# Editing a minibinder against a Dinoroseobacter DnaA N-terminal domain

The surface covered by this binder is a patch of aromatic and small side chains on neighbouring helices, bordered by loops and positively charged residues. It belongs to the target, a DnaA N-terminal domain-containing protein from Dinoroseobacter. All structures and binding outcomes here came from a prediction model, and none was measured.

Target sequence: MATRMGQGAEVPQSNVVPLRPVPEVSRAGGLWPQVQLQLRDSYPAQFATWFSKLEEVDLEGGCLTLAAPSAFVAATVMRDFEGLLVSAARQVEPSIHRVVLQKP

Starting minibinder, 94 residues: SNIYRAEASIVRNERGNPVRLRLYGREPSSGAPWVDDYQIRPDPNAPGGAYVVLPEGDRVPISMFMDFIRREMPDDYEMIKRAVERFLREVAAQ

Computed backbone of the complex, before any changes:
Amino acid sequence: MATRMGQGAEVPQSNVVPLRPVPEVSRAGGLWPQVQLQLRDSYPAQFATWFSKLEEVDLEGGCLTLAAPSAFVAATVMRDFEGLLVSAARQVEPSIHRVVLQKP
Amino acid sequence: SNIYRAEASIVRNERGNPVRLRLYGREPSSGAPWVDDYQIRPDPNAPGGAYVVLPEGDRVPISMFMDFIRREMPDDYEMIKRAVERFLREVAAQ
Repeated sequence: MATRMGQGAEVPQSNVVPLRPVPEVSRAGGLWPQVQLQLRDSYPAQFATWFSKLEEVDLEGGCLTLAAPSAFVAATVMRDFEGLLVSAARQVEPSIHRVVLQKP
Repeated sequence: SNIYRAEASIVRNERGNPVRLRLYGREPSSGAPWVDDYQIRPDPNAPGGAYVVLPEGDRVPISMFMDFIRREMPDDYEMIKRAVERFLREVAAQ
């Protein structure tokens, strides 16, 4: 964990210039908004940049599918943050074992 | 996984000024078309000299974007790199 944490924490977010404060998350309904609240609490900078515009597409067989706004965002999130997303999703819905991203 | 082949073009406003870099192609397995438009801002203080601007306005170093291109579209990497450089030169000429 430490090696992966150092890698993930250093490269993607340390070079990102935030434009705005951390976005709000709806407290209403749905699995993904609840996961977003946990991500916002635990990783506010990464949430603002990478997770805030992800949208739930499907949840089936323990696989949560999210839509990203571009291939760049989708690929970056899957490369650098897949583990964080799975961990956060499992805290809301323990049956989740995989998170995948797609471009709309 | 990989976006197998991509092409690049410069999207321009009504005055002909570059506003976005467009990447487009087809999904390798399905043949379905895809298009991504990216706003790129030159900044001499940025790693690699520019930022890609995400939909909420956050700025990501162009080097991270180019690493994504190298990983996902290696056959088109050099062509896309030259398109980014051309985009930035045209922006600077304004």

At the start, the binder's strands and first helix gathered around the target's Trp50, Ala71 and Phe72, and also met an extended stretch of the target from Asn15 to Arg20. At each step a script edited the parent, meaning the best design so far. Edited residues always belong to the binder.

## Step 1: Phe68Tyr

Relative to the parent, Phe68Tyr greatly weakened the predicted association. Phe68, on the binder's first helix, had rested against the target's Ala71, Phe72 and Ala75, whereas the variant could not be placed reliably. Tyrosine adds only a hydroxyl, which probably lacked room or a hydrogen-bonding partner on this nonpolar patch. The edit was dropped.

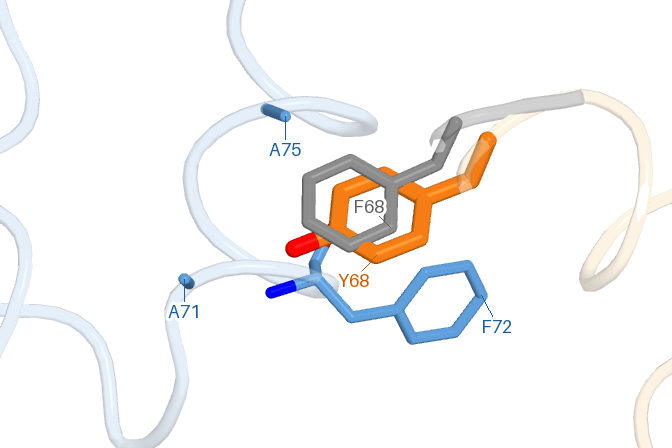
Phe68Tyr beside the target's Ala71, Phe72 and Ala75, with the old side chain in gray, the new one in orange and target residues in blue. Each close-up shows one of several predicted models, with close polar atoms joined by dashes; only those that persist from model to model count as bonds in the text.

## Step 2: Pro47Tyr

With Pro47Tyr, predicted affinity stayed about the same. This loop proline had only grazed the target's Asn15, and tyrosine made no lasting contact. A large ring presumably offers little where it has nothing to lie against. The parent was kept.

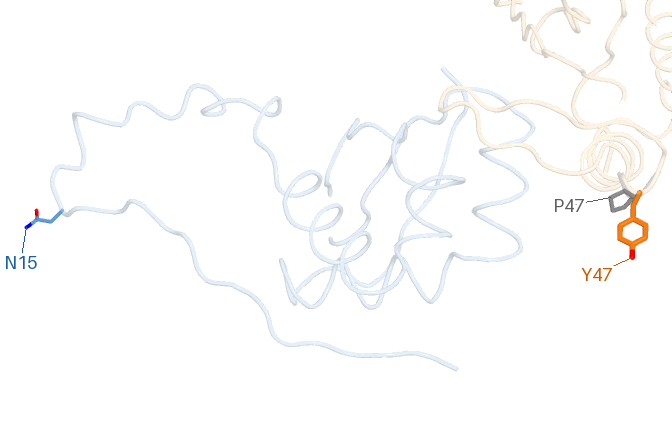
Pro47Tyr and the target's Asn15.

## Step 3: Asp36Asn and Glu72Arg

The model indicated that Asp36Asn with Glu72Arg weakened the interface severely. Asp36, on the third strand, had touched the target's Ser70, hydrogen-bonded to the Ala71 backbone and formed a salt bridge with Lys103. The binder's helical Glu72 had lain against the target's Ala75.

No dependable binding mode remained. Asparagine cannot form the salt bridge, and arginine may have been repelled by the target's Arg79, so either edit could be responsible. Neither was kept.

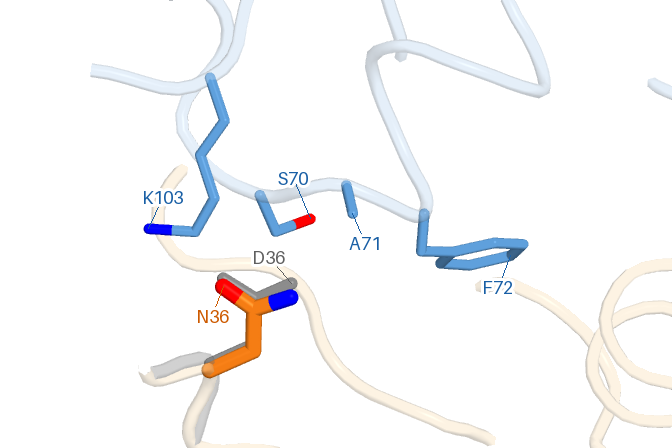
Asp36Asn, laid onto the parent's pose, with the target's Ser70, Ala71, Phe72 and Lys103.

## Step 4: Asp36Tyr and Asp58Thr

Given Asp36Tyr and Asp58Thr, the binder was expected to bind far worse. Asp58, on the fifth strand, had contacted the target's Pro18 and hydrogen-bonded to Thr49 and the Leu19 backbone. The shorter, neutral threonine may not have reached these partners, while tyrosine put a bulky ring where Asp36 had paired with the target's Lys103. The variant's placement was uncertain, and both edits were discarded.

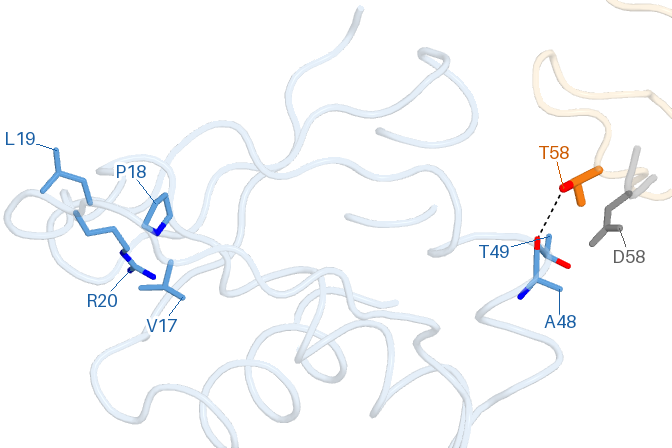
Asp58Thr near the target's Pro18, Leu19 and Thr49.

## Step 5: Arg59Ile

Arg59Ile came out far worse than the parent in predicted binding. Arg59, also on the fifth strand, had made a backbone-to-backbone hydrogen bond with the target's Val17. Isoleucine can make that bond too and generally suits strands, so the contact does not explain why the model lost confidence in the complex. Arginine stayed.

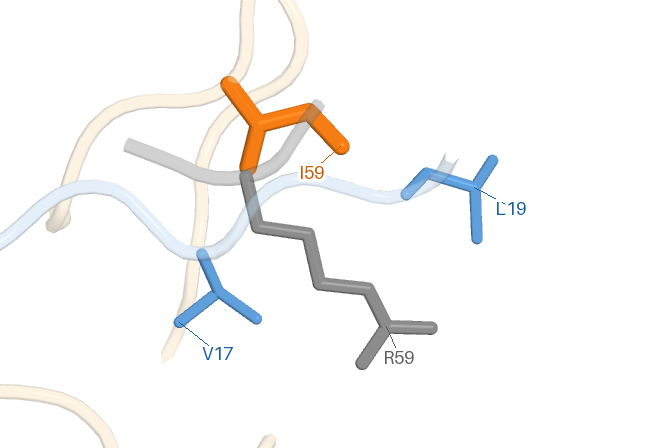
Arg59Ile, laid onto the parent's pose, with the target's Val17 and Leu19.

## Step 6: Arg59Asn

For Arg59Asn, the prediction was that binding deteriorated sharply. Again the model found no convincing arrangement to replace the one pairing Arg59 with the target's Val17. Since nonpolar and polar substitutes fared alike, arginine's length or charge may have mattered, although its backbone contact reveals no such role. The parent was unchanged.

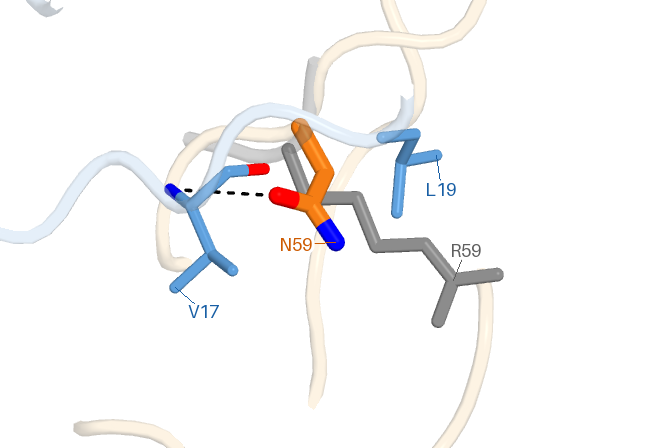
Arg59Asn beside the target's Val17 and Leu19.

## Step 7: Met64Ile

Compared with the parent, Met64Ile greatly weakened the modelled association. Met64 had reached from the first helix to the target's Trp50, but the variant had no trustworthy fit. Methionine is flexible enough to settle against an aromatic ring, whereas the shorter isoleucine branches near the backbone and may have fitted poorly. It was not retained.

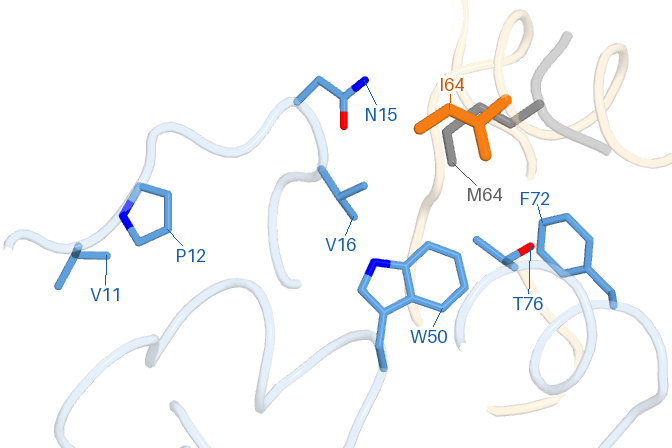
Met64Ile among target residues including Val16, Trp50 and Phe72.

## Step 8: Ile3Ser and Glu72His

After Ile3Ser and Glu72His, computed affinity fell steeply. Ile3, on the first strand, had just brushed the target's Ala71, and Glu72 had met its Ala75. The variant's position was unresolved. Serine may have loosened the binder's own packing, or histidine may have suited this basic neighbourhood less than glutamate. The effects could not be separated, and both edits were dropped.

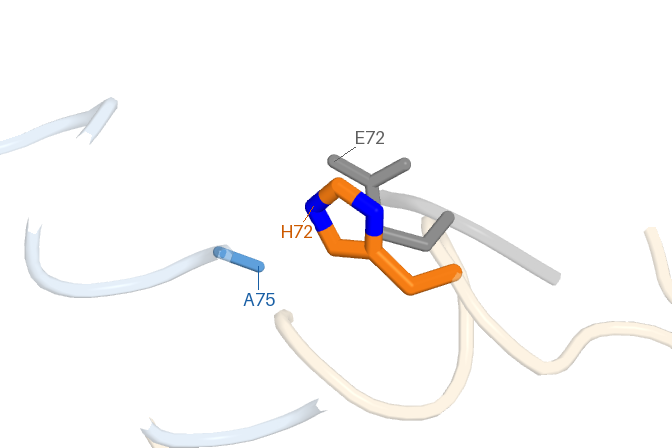
Glu72His and the target's Ala75.

## Step 9: Asp36Glu and Phe68Leu

According to the model, Asp36Glu with Phe68Leu left the interface much weaker. Both changes look conservative, yet no reliable complex emerged. Glutamate keeps the charge but may overshoot the hydrogen bond to the target's Ala71 backbone. Leucine stays nonpolar but lacks the flat ring that had covered the target's Ala71, Phe72 and Ala75. Either could account for the loss, and the parent stood.

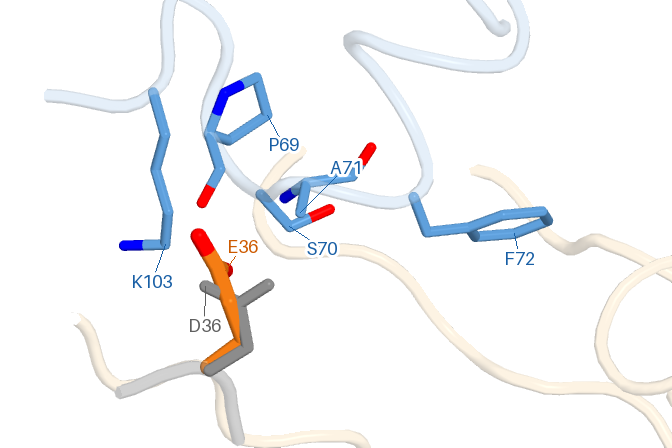
Asp36Glu, laid onto the parent's pose, with the target's Ser70, Ala71, Phe72 and Lys103.

## Step 10: Glu27Asn

With Glu27Asn, the binder was expected to bind better. Glu27, on the second strand, had no stable target contact, while asparagine hydrogen-bonded to the backbone of the target's terminal Pro104. Its neutral amide can both donate and accept hydrogen bonds, which plausibly suits an exposed chain end.

The binder also shifted, bringing its Tyr4 and Trp34 against Pro104 and breaking the salt bridge from Asp36 to the target's Lys103. This variant became the parent.

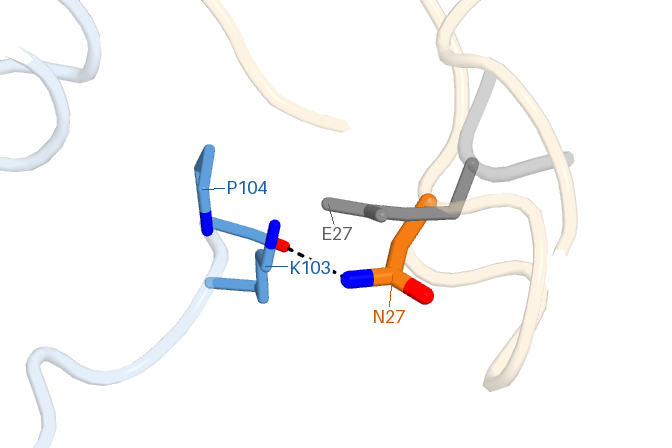
Glu27Asn with the target's Lys103 and Pro104.

## Step 11: Asp36Ile and Glu72Leu

Asp36Ile with Glu72Leu was computed to bind far worse than the new parent. Even without its salt bridge, Asp36 had touched the target's Ser70 and hydrogen-bonded to the Ala71 backbone, something an isoleucine side chain cannot do. Leucine removed another negative charge beside the target's Ala75. The model could not settle on a placement, perhaps because of either loss. Neither edit was carried forward.

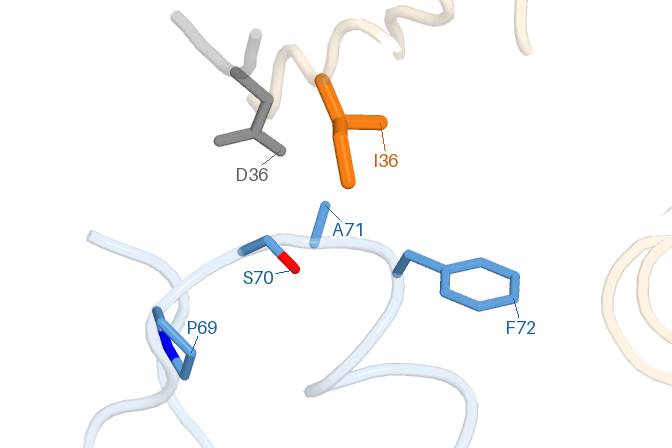
Asp36Ile beside the target's Pro69, Ser70, Ala71 and Phe72.

## Step 12: Leu54Gln and Glu56Lys

For Leu54Gln with Glu56Lys, predicted binding deteriorated greatly. Leu54, on the fourth strand, had nestled against the target's Trp50 and Phe72, and the loop residue Glu56 had formed a salt bridge with its Lys53. A polar amide facing aromatic rings and a lysine facing another lysine are both plausible reasons why no credible complex remained. The pair was discarded.

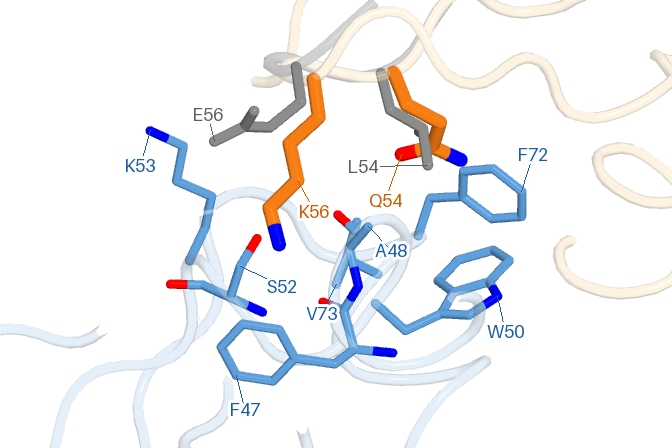
Leu54Gln and Glu56Lys, laid onto the parent's pose, near the target's Trp50, Lys53 and Phe72.

## Step 13: Tyr4Glu and Ser9Ala

Relative to the parent, Tyr4Glu with Ser9Ala sharply weakened the predicted association. On the first strand, Tyr4 had leaned on the target's Lys103 and Pro104, while Ser9 had no consistent contact. The variant could not be positioned with confidence. Losing the ring may have cost more than an acid near lysine could repay, though an effect of Ala9 on the fold cannot be excluded. The parent was kept.

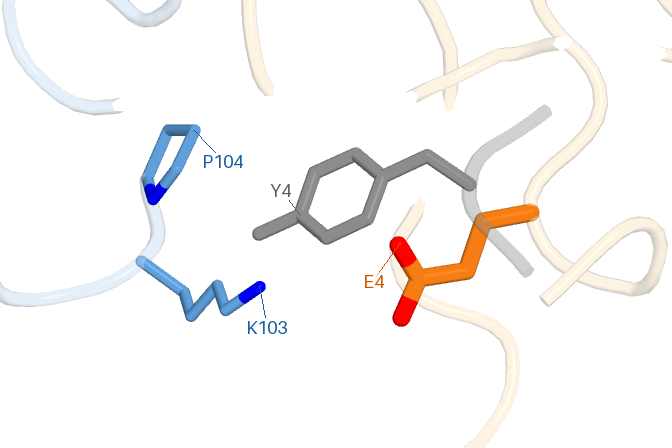
Tyr4Glu, laid onto the parent's pose, with the target's Lys103 and Pro104.

## Step 14: Pro28Glu and Asp76Glu

With Pro28Glu and Asp76Glu, predicted affinity improved. Neither position, in a loop and the second helix respectively, held a steady target contact before or after. Elsewhere, the binder's Val35 gained a backbone hydrogen bond to the target's Lys103, and Asp36 regained its salt bridge. Tyr4, Asn27 and Trp34 let go of the target's Pro104.

The benefit was presumably indirect, perhaps through loop flexibility or added negative charge, and cannot be assigned to one edit. Both entered the parent.

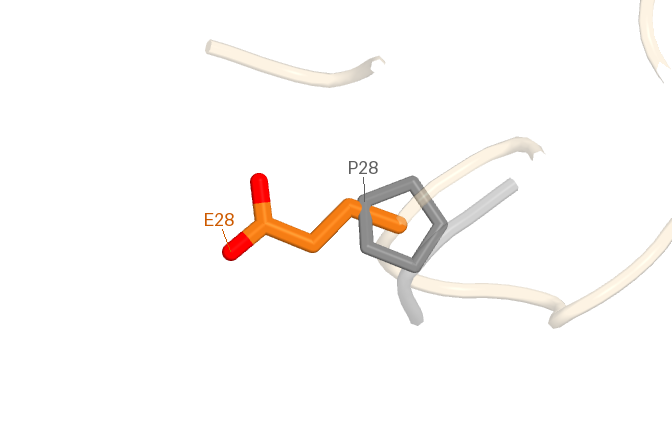
Pro28Glu, with no target residue close enough to be drawn.

## Step 15: Val60Ile and Phe65Val

The model suggested that Val60Ile with Phe65Val weakened the interface greatly. Position 60, on the fifth strand, still touched the target's Trp50 and Phe72, and helical position 65 still touched Phe72.

However, the binder's Val35 and Asp36 lost their bonds to the target's Lys103, and Tyr38 left its Ser70. New contacts from Tyr4 and Asp36 to the target's Ala71, and from Asp36 to its Phe72 backbone, did not compensate. Resizing the central side chains may have disturbed the interface's edge. Both edits were dropped.

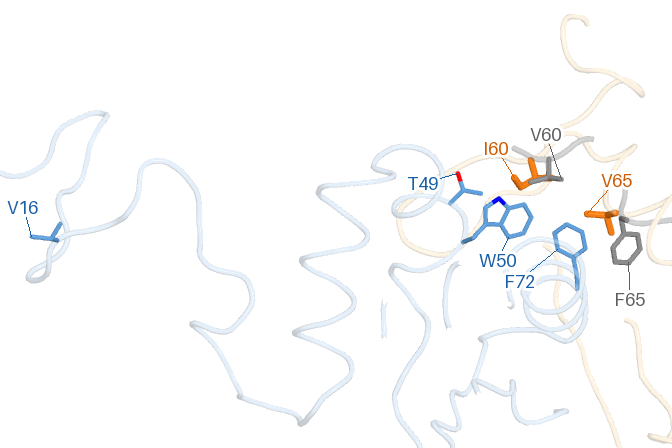
Val60Ile and Phe65Val near the target's Trp50 and Phe72.

## Step 16: Val11Gly and Ile40Phe

Given Val11Gly and Ile40Phe, the binder was expected to bind better. Neither the loop position 11 nor the third-strand position 40 made a lasting target contact in either design, but the binder moved. Its Asn27 hydrogen-bonded to the backbone of the target's Lys103, Ser29 bonded to Gln102, and Pro55 slid from the target's Pro69 to Ser70. The Val35 backbone bond and the Tyr38 contact with Ser70 were lost.

Changes within the binder may have reseated it, though the contacts do not show how. Both edits were kept.

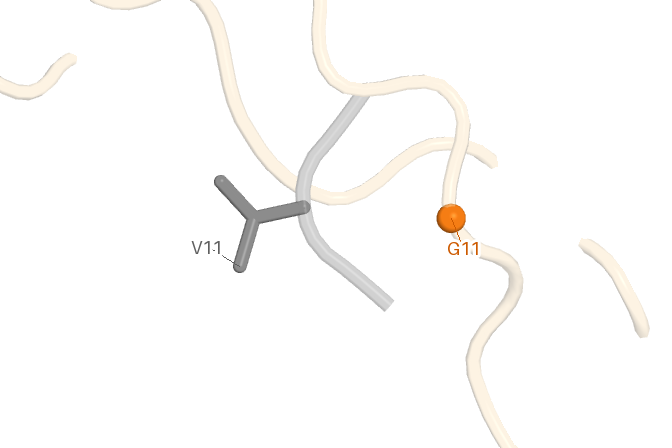
Val11Gly, with the old binder laid onto the new pose and no target residue close enough to be drawn.

## The final design

The best design overall carried Val11Gly, Glu27Asn, Pro28Glu, Ile40Phe and Asp76Glu. It was predicted to bind far better than the start, with a confidently modelled interface.

Final sequence: SNIYRAEASIGRNERGNPVRLRLYGRNESSGAPWVDDYQFRPDPNAPGGAYVVLPEGDRVPISMFMDFIRREMPDEYEMIKRAVERFLREVAAQ

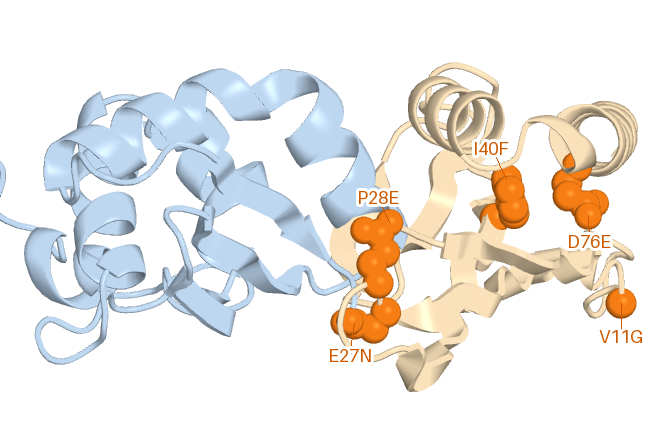
The final complex, with the target in pale blue, the binder in pale orange and side chains that differ from the start as orange spheres.

## What this target wants from a binder

The predictions favor a closely fitted nonpolar centre around the target's Phe72, supplied by the binder's Tyr38, Leu54, Val60, Met64, Phe65 and Phe68. Single edits supported phenylalanine at 68, against the target's Ala71 and Ala75, and flexible methionine at 64, against its Trp50. They also supported Arg59, although its early backbone contact was absent from the final interface.

Around that centre, the predictions favor acids facing the target's lysines: Asp36 for Lys103, and Glu56 and Asp58 for Lys53. Every variant replacing Asp36 or the binder's Glu72 fared badly, but each carried a second edit. Small, neutral hydrogen-bonding residues, Asn27 and Ser29, suited the target's Gln102 and Lys103 backbone.

The models argue against adding polar groups to the centre, resizing its side chains, or placing positive charge opposite the target's lysines. The predicted gains all came from edits at positions that had no steady target contact beforehand, with the central side chains left intact.